The target is a ribosome-associated protein from the Terrabacteria group.

Target sequence: MHDVVVTGPLPLGAFLKLTGVAATGGQAKVIVQSGAVSVNGATETRRGRTLGIGDVVRVGTREYRVWSSPD

Starting antibody Fv, with heavy chain (HC) and light chain (LC) each numbered sequentially: VH: QVQLVQSGAEVKKPGSSVKVSCKASGYIGTFYTISWVRQAPGQGLEYLGIILPFADIENYNEKFKGRVTITADKSTSTAYMELSSLRSEDTAVYYCARRELDDDFDKVGIEVWGQGTMVTVSS VL: DVVMTQSPLSLPVTLGQPASISCRSSQSFSSEPQLKLFYWFQQRPGQSPRRLIYEVSNRDSGVPDRFSGSGSGTDFTLKISRVEAEDVGVYYCMQSLQNPPTFGQGTKLEIK

Structure prediction before any mutation:
Amino acid sequence: MHDVVVTGPLPLGAFLKLTGVAATGGQAKVIVQSGAVSVNGATETRRGRTLGIGDVVRVGTREYRVWSSPD
Amino acid sequence: QVQLVQSGAEVKKPGSSVKVSCKASGYIGTFYTISWVRQAPGQGLEYLGIILPFADIENYNEKFKGRVTITADKSTSTAYMELSSLRSEDTAVYYCARRELDDDFDKVGIEVWGQGTMVTVSS
Amino acid sequence: DVVMTQSPLSLPVTLGQPASISCRSSQSFSSEPQLKLFYWFQQRPGQSPRRLIYEVSNRDSGVPDRFSGSGSGTDFTLKISRVEAEDVGVYYCMQSLQNPPTFGQGTKLEIK
């Protein structure tokens, strides 16, 4: 599990670029559309899905939690 | 047209490993998935896992507890599935399936299946 | 895992008559994007499976228009309007809502 600190709500596609899972927006689109990504245990096929604090994104064997710094 | 040709049938002893290959021929795009599915004799279909070679992403059915490893060699257009610590209940036909990922529209991409590889596990 | 339950498991049909196969999911497909994660597959005797219907109701390339799919929520149906000899085989529903994707048990369609 990797905590990923964000400054506000962001779409799943942007999250995949932020984490380095996808190099480009086009790659993020095809990765998401492939069904390889889940949010909170459910497959997500829309790269525009807005992520909030506490959401868990899984891509393959890697798991990321959307988080914010206490400070 | 893309065609998938799998490696030949295998007879294995319990405790050993098997590695099945799945070679794509014909026109090959950049964005695609390779999935692996098996079918025990007279039984239904069971998903093993998937690989997205262009992004180095693989995902597995956790039922197999790390016994399955899926890899791809893009230079030879070949995907592999390795199943270790074989048991008699692993006797099945193993299929690979390739799906094109097309970002042009709302279309789901073309899907093709390999011919299957029979793996028999017996003493 | 999401359980997909098919009914009937054996379906003898007279040539030219309709056939209907049901699939029930243990998890609801409760939105339009989730409905895109439901499929039907066909496996003719001695052949590899092939994708038949994607996104509940869309026929894959080369699938005759006598095949149709419908459903929502937890209940899905595959219909064949007039069964032909080439339709003999086993039909599977499949979900990709959650990992791992899972198939129904299969429905064996036979000509009686």
């Amino acid at each position: 599990m990797h905590d990923v600190v964000v400054t506000g709500p962001l779409p799943l596609g942007a999250f995949l670029k932020l984490t380095g899972v996808a190099a480009t927006g086009g790659q993020a689109k095809v990765i998401v559309q492939s069904g390889a990504v889940s949010v909170n245990g459910a497959t997500e096929t829309r790269r525009g899905r807005t992520l909030g604090i506490g959401d868990v994104v899984r891509v393959g064997t890697r798991e990321y939690r959307v988080w914010s710094s206490p400070d | 047209q893309v065609q998938l040709v799998q490696s030949g049938a295998e007879v294995k002893k319990p405790g050993s490993s098997v590695k099945v290959s799945c070679k794509a021929s014909g026109y090959i795009g950049t964005f695609y998935t390779i999935s692996w599915v098996r079918q025990a004799p007279g039984q239904g279909l069971e998903y093993l896992g998937i690989i997205l070679p262009f992004a180095d992403i693989e995902n597995y059915n956790e039922k197999f507890k790390g016994r399955v490893t899926i890899t791809a060699d893009k230079s030879t257009s070949t995907a592999y599935m390795e199943l270790s610590s074989l048991r008699s209940e692993d006797t099945a036909v193993y299929y690979c399936a390739r799906r094109e990922l097309d970002d042009d529209f709302d279309k789901v991409g073309i899907e093709v299946w390999g011919q299957g590889t029979m793996v028999t596990v017996s003493s | 895992d999401v359980v997909m339950t098919q009914s009937p498991l054996s379906l003898p049909v007279t040539l030219g008559q309709p056939a209907s196969i049901s699939c029930r999911s243990s998890q609801s497909f409760s939105s339009e994007p989730q409905l895109k994660l439901f499929y039907w597959f066909q496996q003719r005797p001695g052949q590899s499976p092939r994708r038949l219907i994607y996104e509940v109701s869309n026929r894959d390339s080369g699938v005759p228009d006598r095949f149709s799919g419908s459903g929502s929520g937890t209940d899905f149906t595959l219909k064949i309007s007039r069964v032909e000899a080439e339709d003999v085989g086993v039909y599977y529903c499949m979900q990709s809502l959650q990992n791992p994707p899972t198939f129904g048990q299969g429905t064996k369609l036979e000509i009686k």

All structures and binding changes are computed predictions, unconfirmed by measurement.

## Trial 1: HC Thr33Ile

HC Thr33Ile replaces a CDR-H1 residue that only grazes target Ser34. As a result, predicted affinity holds, and the starting design remains the running best. Isoleucine also just brushes Ser34, so its added hydrophobic surface probably goes unused.

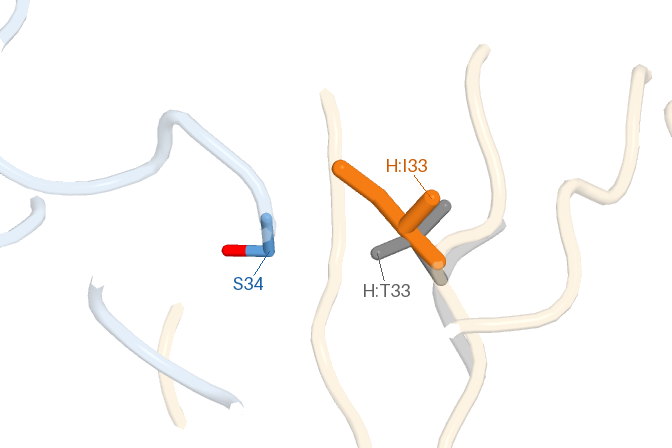
HC Thr33Ile, with the old side chain in gray, the new one in orange and target Ser34 in blue. Each close-up shows one of several predicted models, with close polar atoms joined by dashes; the description keeps to bonds found in a majority of the models.

## Trial 2: HC Asp56Gly and LC Ser96Asp

HC Asp56Gly removes a CDR-H2 side chain lightly touching target Arg62, while LC Ser96Asp changes a CDR-L3 residue whose backbone hydrogen-bonds to target Thr43. Against the running best, the pair likely loses on predicted binding and is dropped. No reliable pose emerges. Glycine may loosen its loop, or the new carboxylate may be costly to desolvate, but the two effects cannot be separated.

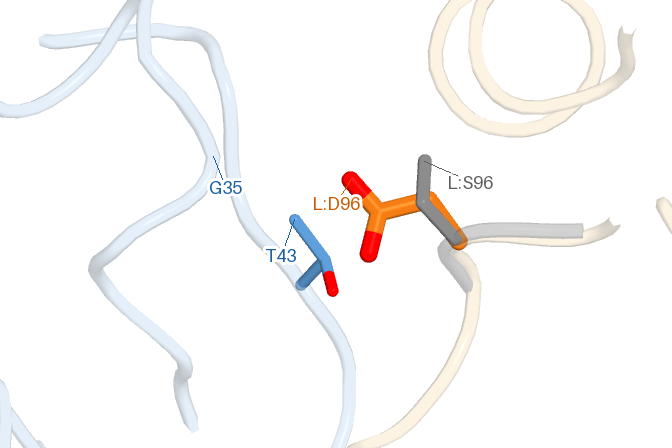
LC Ser96Asp with target Gly35 and Thr43.

## Trial 3: HC Ala55Thr and LC Leu37Gln

HC Ala55Thr enlarges a CDR-H2 residue resting on target Ile31, and LC Leu37Gln replaces a CDR-L1 leucine lying against target Thr43. Given both, the model would expect greatly diminished binding, and neither is kept. The variant cannot be placed with confidence. Each substitution brings a polar group into a packing contact, so either or both could be responsible.

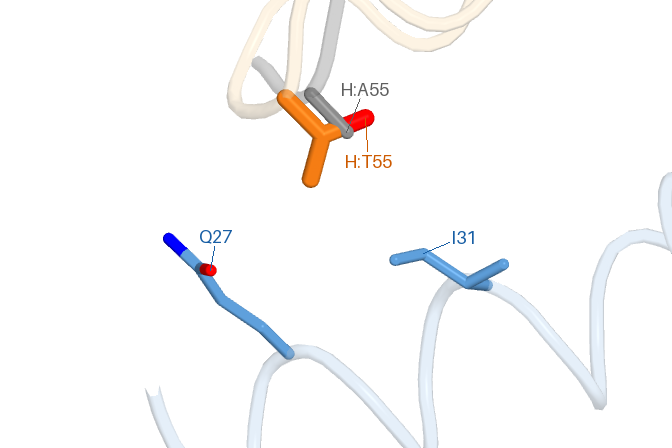
HC Ala55Thr with target Gln27 and Ile31.

## Trial 4: HC Leu101Trp

HC Leu101Trp enlarges a CDR-H3 residue seated on Val30 and Ser34 of the target helix. Predicted affinity holds, and leucine stays. Tryptophan keeps those contacts and adds packing and a hydrogen bond with target Gln33. However, HC Arg99 and HC Asp103 lose their hydrogen bonds to target Ser34 and Lys29, respectively, which plausibly cancels the gain.

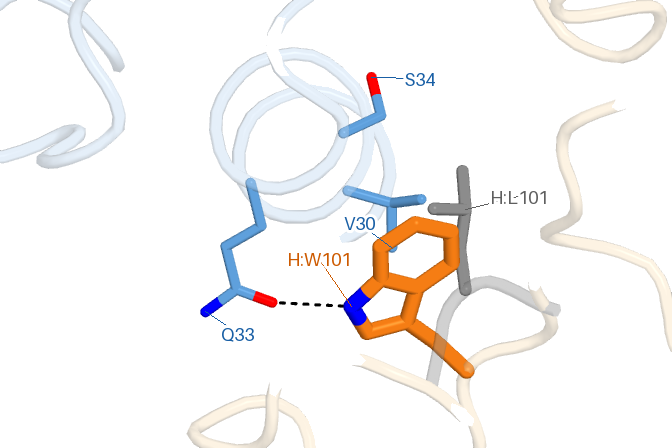
HC Leu101Trp with target Val30, Gln33 and Ser34.

## Trial 5: LC Leu37Ser

LC Leu37Ser shortens the side chain that meets Thr43 in a target loop. Against the running best, it likely loses on modelled binding and is set aside. The pose is uncertain, but a small polar residue probably cannot replace leucine's nonpolar packing. That reading also fits the loss in the pair containing glutamine here.

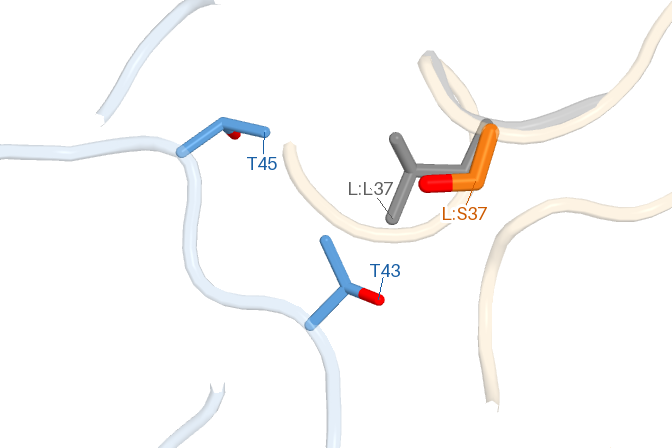
LC Leu37Ser laid onto the earlier design's pose, with target Thr43 and Thr45.

## Trial 6: HC Ile28Thr

HC Ile28Thr alters a CDR-H1 residue with no persistent target contact. Given this substitution, the model would expect essentially unaltered binding, and the running best stands. Threonine makes no lasting contact either, which probably explains why the added polarity matters little.

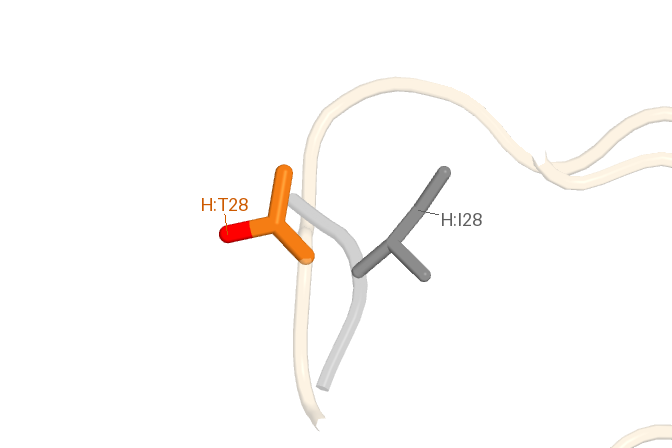
HC Ile28Thr, with no target residue near enough to draw.

## Trial 7: HC Asp103Glu

HC Asp103Glu lengthens a CDR-H3 residue that lies against target Lys29 and hydrogen-bonds to it through its own backbone. As a result, predicted affinity increases, and the variant becomes the running best. Glutamate keeps the backbone bond but now packs against target Gly26 and Val30, while HC Asp106 gains a salt bridge to Lys29. The extra methylene may let the side chain settle along the helix and leave the lysine open to a new partner.

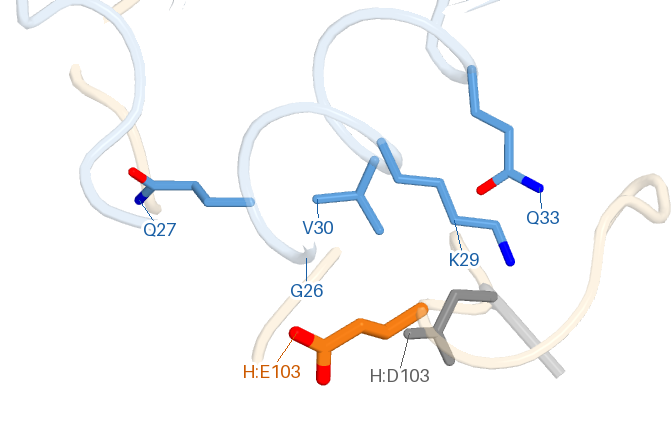
HC Asp103Glu with target Gly26, Gln27, Lys29, Val30 and Gln33.

## Trial 8: HC Ala55Thr

HC Ala55Thr, now made alone, replaces the alanine touching target Ile31. Against the running best, it likely loses on computed binding, so alanine stays. Threonine contacts target Gln27 as well as Ile31, but its branched, polar side chain may fit poorly in a space suited to a methyl group. It could therefore have contributed to the loss in trial 3.

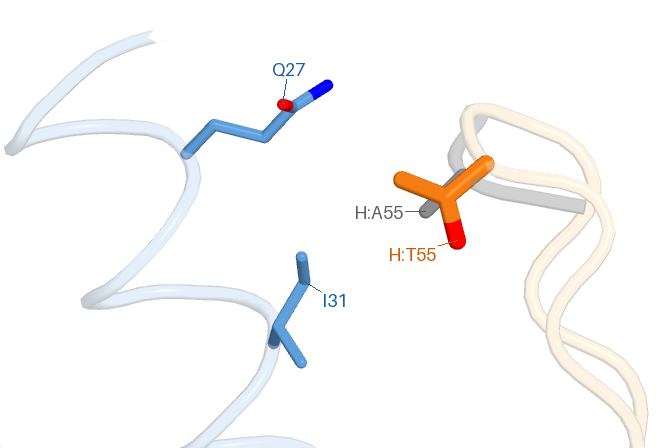
HC Ala55Thr beside target Gln27 and Ile31.

## Trial 9: HC Phe54Tyr

HC Phe54Tyr adds a hydroxyl to the CDR-H2 ring covering target Gln27, Val30 and Ile31. Given this substitution, the model would expect sharply diminished binding, and phenylalanine is retained. No dependable pose is available. On this largely nonpolar face of the helix, the hydroxyl may clash or be buried without a hydrogen-bond partner.

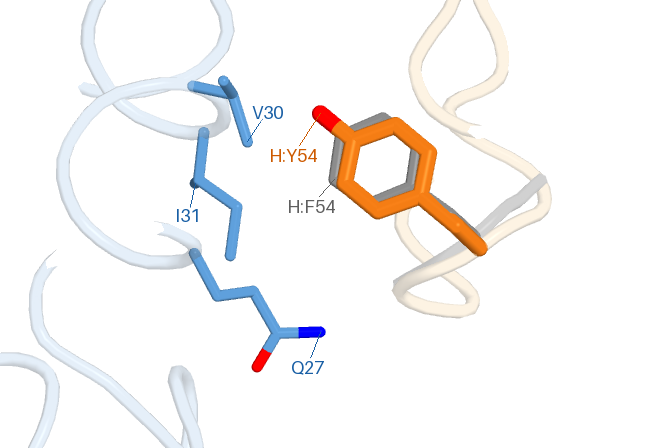
HC Phe54Tyr with target Gln27, Val30 and Ile31.

## Trial 10: HC Lys107Asp

HC Lys107Asp reverses the charge of a CDR-H3 residue that has no stable contact with the target. As a result, predicted affinity decreases steeply, and the substitution is discarded. The binding mode is unresolved, and direct contacts do not explain the loss. One possibility is that lysine stabilizes this strongly acidic loop, whereas another carboxylate distorts it.

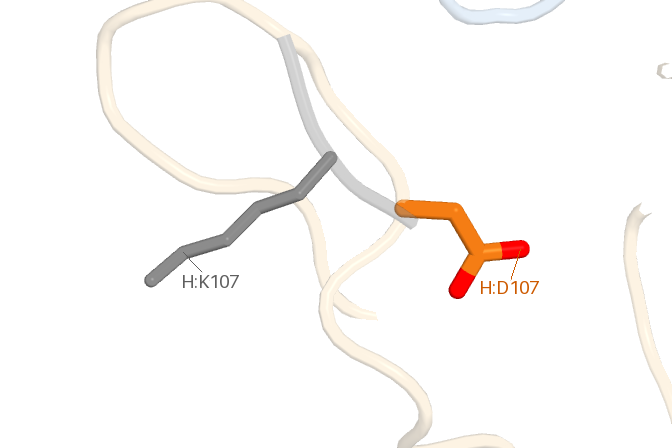
HC Lys107Asp laid onto the earlier design's pose, with no target residue near enough to draw.

## Trial 11: HC Phe31Tyr and HC Asp102Ser

HC Phe31Tyr modifies a CDR-H1 ring resting on target Val30, and HC Asp102Ser neutralizes a CDR-H3 residue skimming target Lys29, Val30 and Gln33. Against the running best, the pair likely wins on predicted binding, and both are carried forward. The contacts are unchanged and offer no explanation. A water-exposed hydroxyl or less repulsion within CDR-H3 could help, but neither substitution can be credited alone.

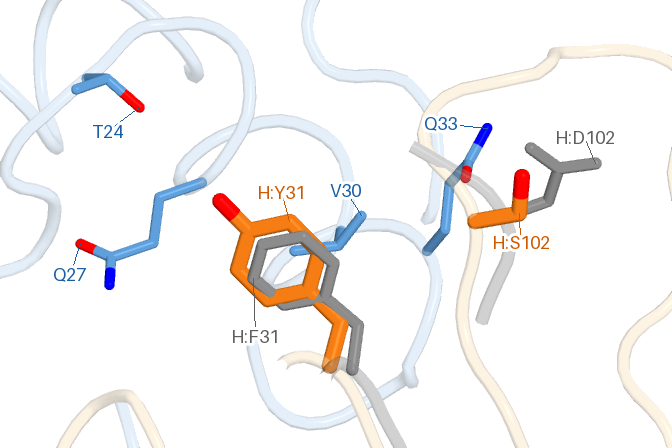
HC Phe31Tyr and HC Asp102Ser with target Thr24, Gln27, Val30 and Gln33.

## Trial 12: HC Phe105Ser

HC Phe105Ser removes a CDR-H3 ring in marginal contact with target Lys29 and Gln33. Given this substitution, the model would expect improved binding, and it joins the running best. Serine remains equally peripheral, while HC Leu52 gains packing against target Ser34. Shedding a bulky, underused ring may let the loops sit closer to the helix.

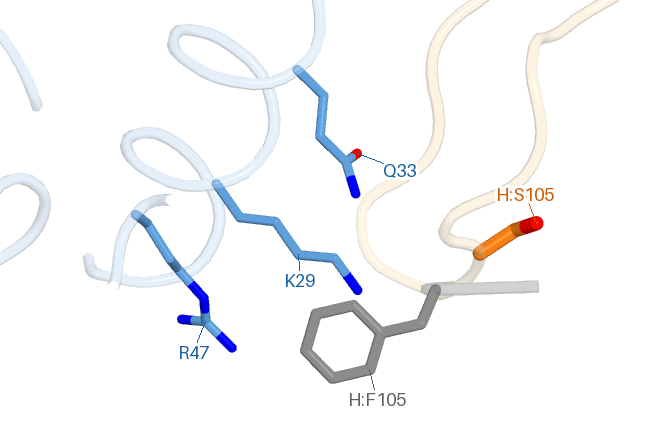
HC Phe105Ser with target Lys29, Gln33 and Arg47.

## Trial 13: HC Glu103Gln and LC Ser96Ile

HC Glu103Gln neutralizes a residue that now rests on target Gly26 and bonds through its backbone to target Lys29. LC Ser96Ile replaces the serine whose backbone bonds to target Thr43. With both, predicted affinity holds, and neither is adopted. Both hydrogen bonds persist, and glutamine packs against target Gly26 and Val30. Unless the effects offset each other, length may matter more than charge at HC 103, and the backbone bond at LC 96 appears not to require serine.

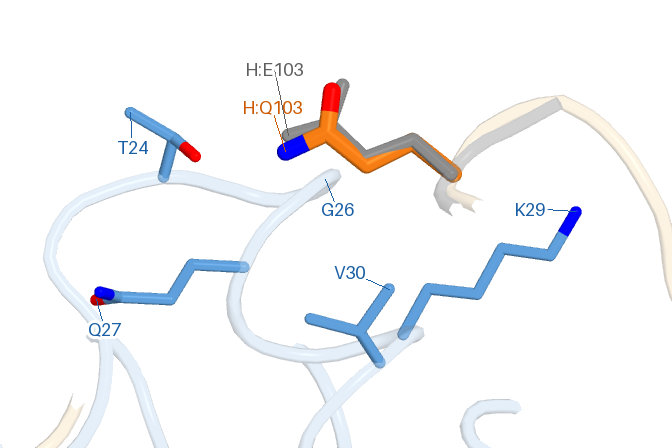
HC Glu103Gln with target Thr24, Gly26, Gln27, Lys29 and Val30.

## Trial 14: LC Asn99Leu

LC Asn99Leu changes a CDR-L3 residue lacking any sustained target contact. Against the running best, it likely ties on modelled binding and is not kept. Leucine only brushes target Gly35 and Thr43, probably burying too little surface to matter.

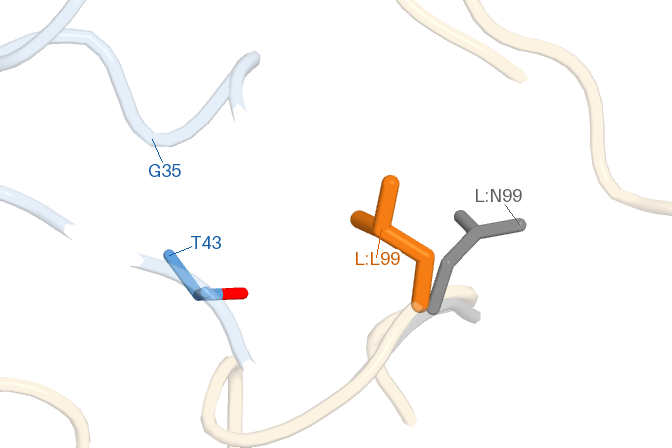
LC Asn99Leu with target Gly35 and Thr43.

## Trial 15: LC Pro100Ser

LC Pro100Ser replaces a CDR-L3 proline that does not consistently touch the target. Given this substitution, the model would expect roughly unaltered binding, and proline stays. Serine is similarly disengaged, and the loop appears to tolerate the added backbone freedom.

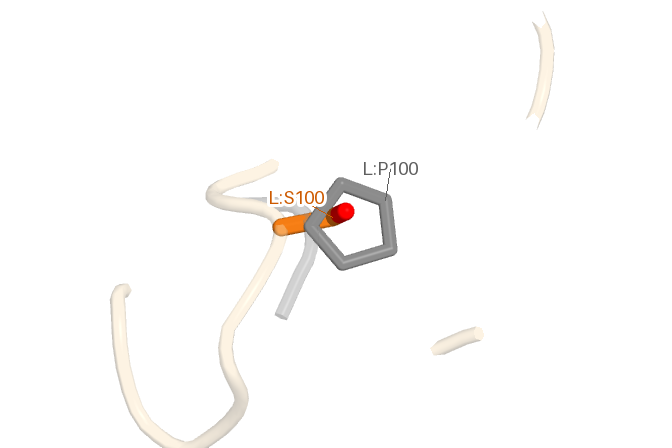
LC Pro100Ser, with no target residue near enough to draw.

## Final design and target preferences

The best design overall comes from trial 12 and carries HC Phe31Tyr, Asp102Ser, Asp103Glu and Phe105Ser. Its predicted binding is far better than that of the start.

Final sequence: VH: QVQLVQSGAEVKKPGSSVKVSCKASGYIGTYYTISWVRQAPGQGLEYLGIILPFADIENYNEKFKGRVTITADKSTSTAYMELSSLRSEDTAVYYCARRELSEDSDKVGIEVWGQGTMVTVSS VL: DVVMTQSPLSLPVTLGQPASISCRSSQSFSSEPQLKLFYWFQQRPGQSPRRLIYEVSNRDSGVPDRFSGSGSGTDFTLKISRVEAEDVGVYYCMQSLQNPPTFGQGTKLEIK

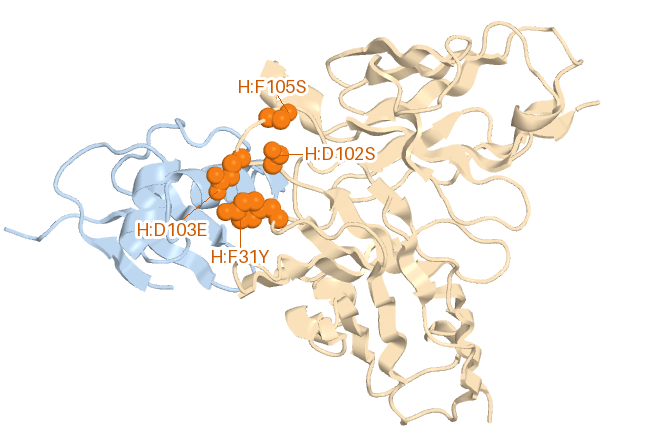
The final complex, with the target in pale blue, the binder in pale orange and side chains that differ from the start as orange spheres.

The predictions favor nonpolar coverage of the target helix around Val30 and Ile31, supplied by HC Tyr31, Leu52, Phe54, Ala55, Ile57 and Leu101. Within that patch, HC 54 does better with phenylalanine than tyrosine, and HC 55 with small alanine than threonine. Around it, the favored arrangement has a side chain of glutamate's length at HC 103, an acidic HC Asp106 engaging target Lys29 and Gln33, and HC Arg99 bonding to the backbone of target Ser34. Target Thr43 is held by the nonpolar side chain of LC Leu37 and the backbones of LC Ser96 and Leu97.

The predictions argue against hydroxyl-bearing replacements at HC 54 and 55, a small polar residue at LC 37, a bulky ring at HC 105 and charge reversal at HC Lys107. Extra hydrophobic surface that only grazes the target brings no expected benefit.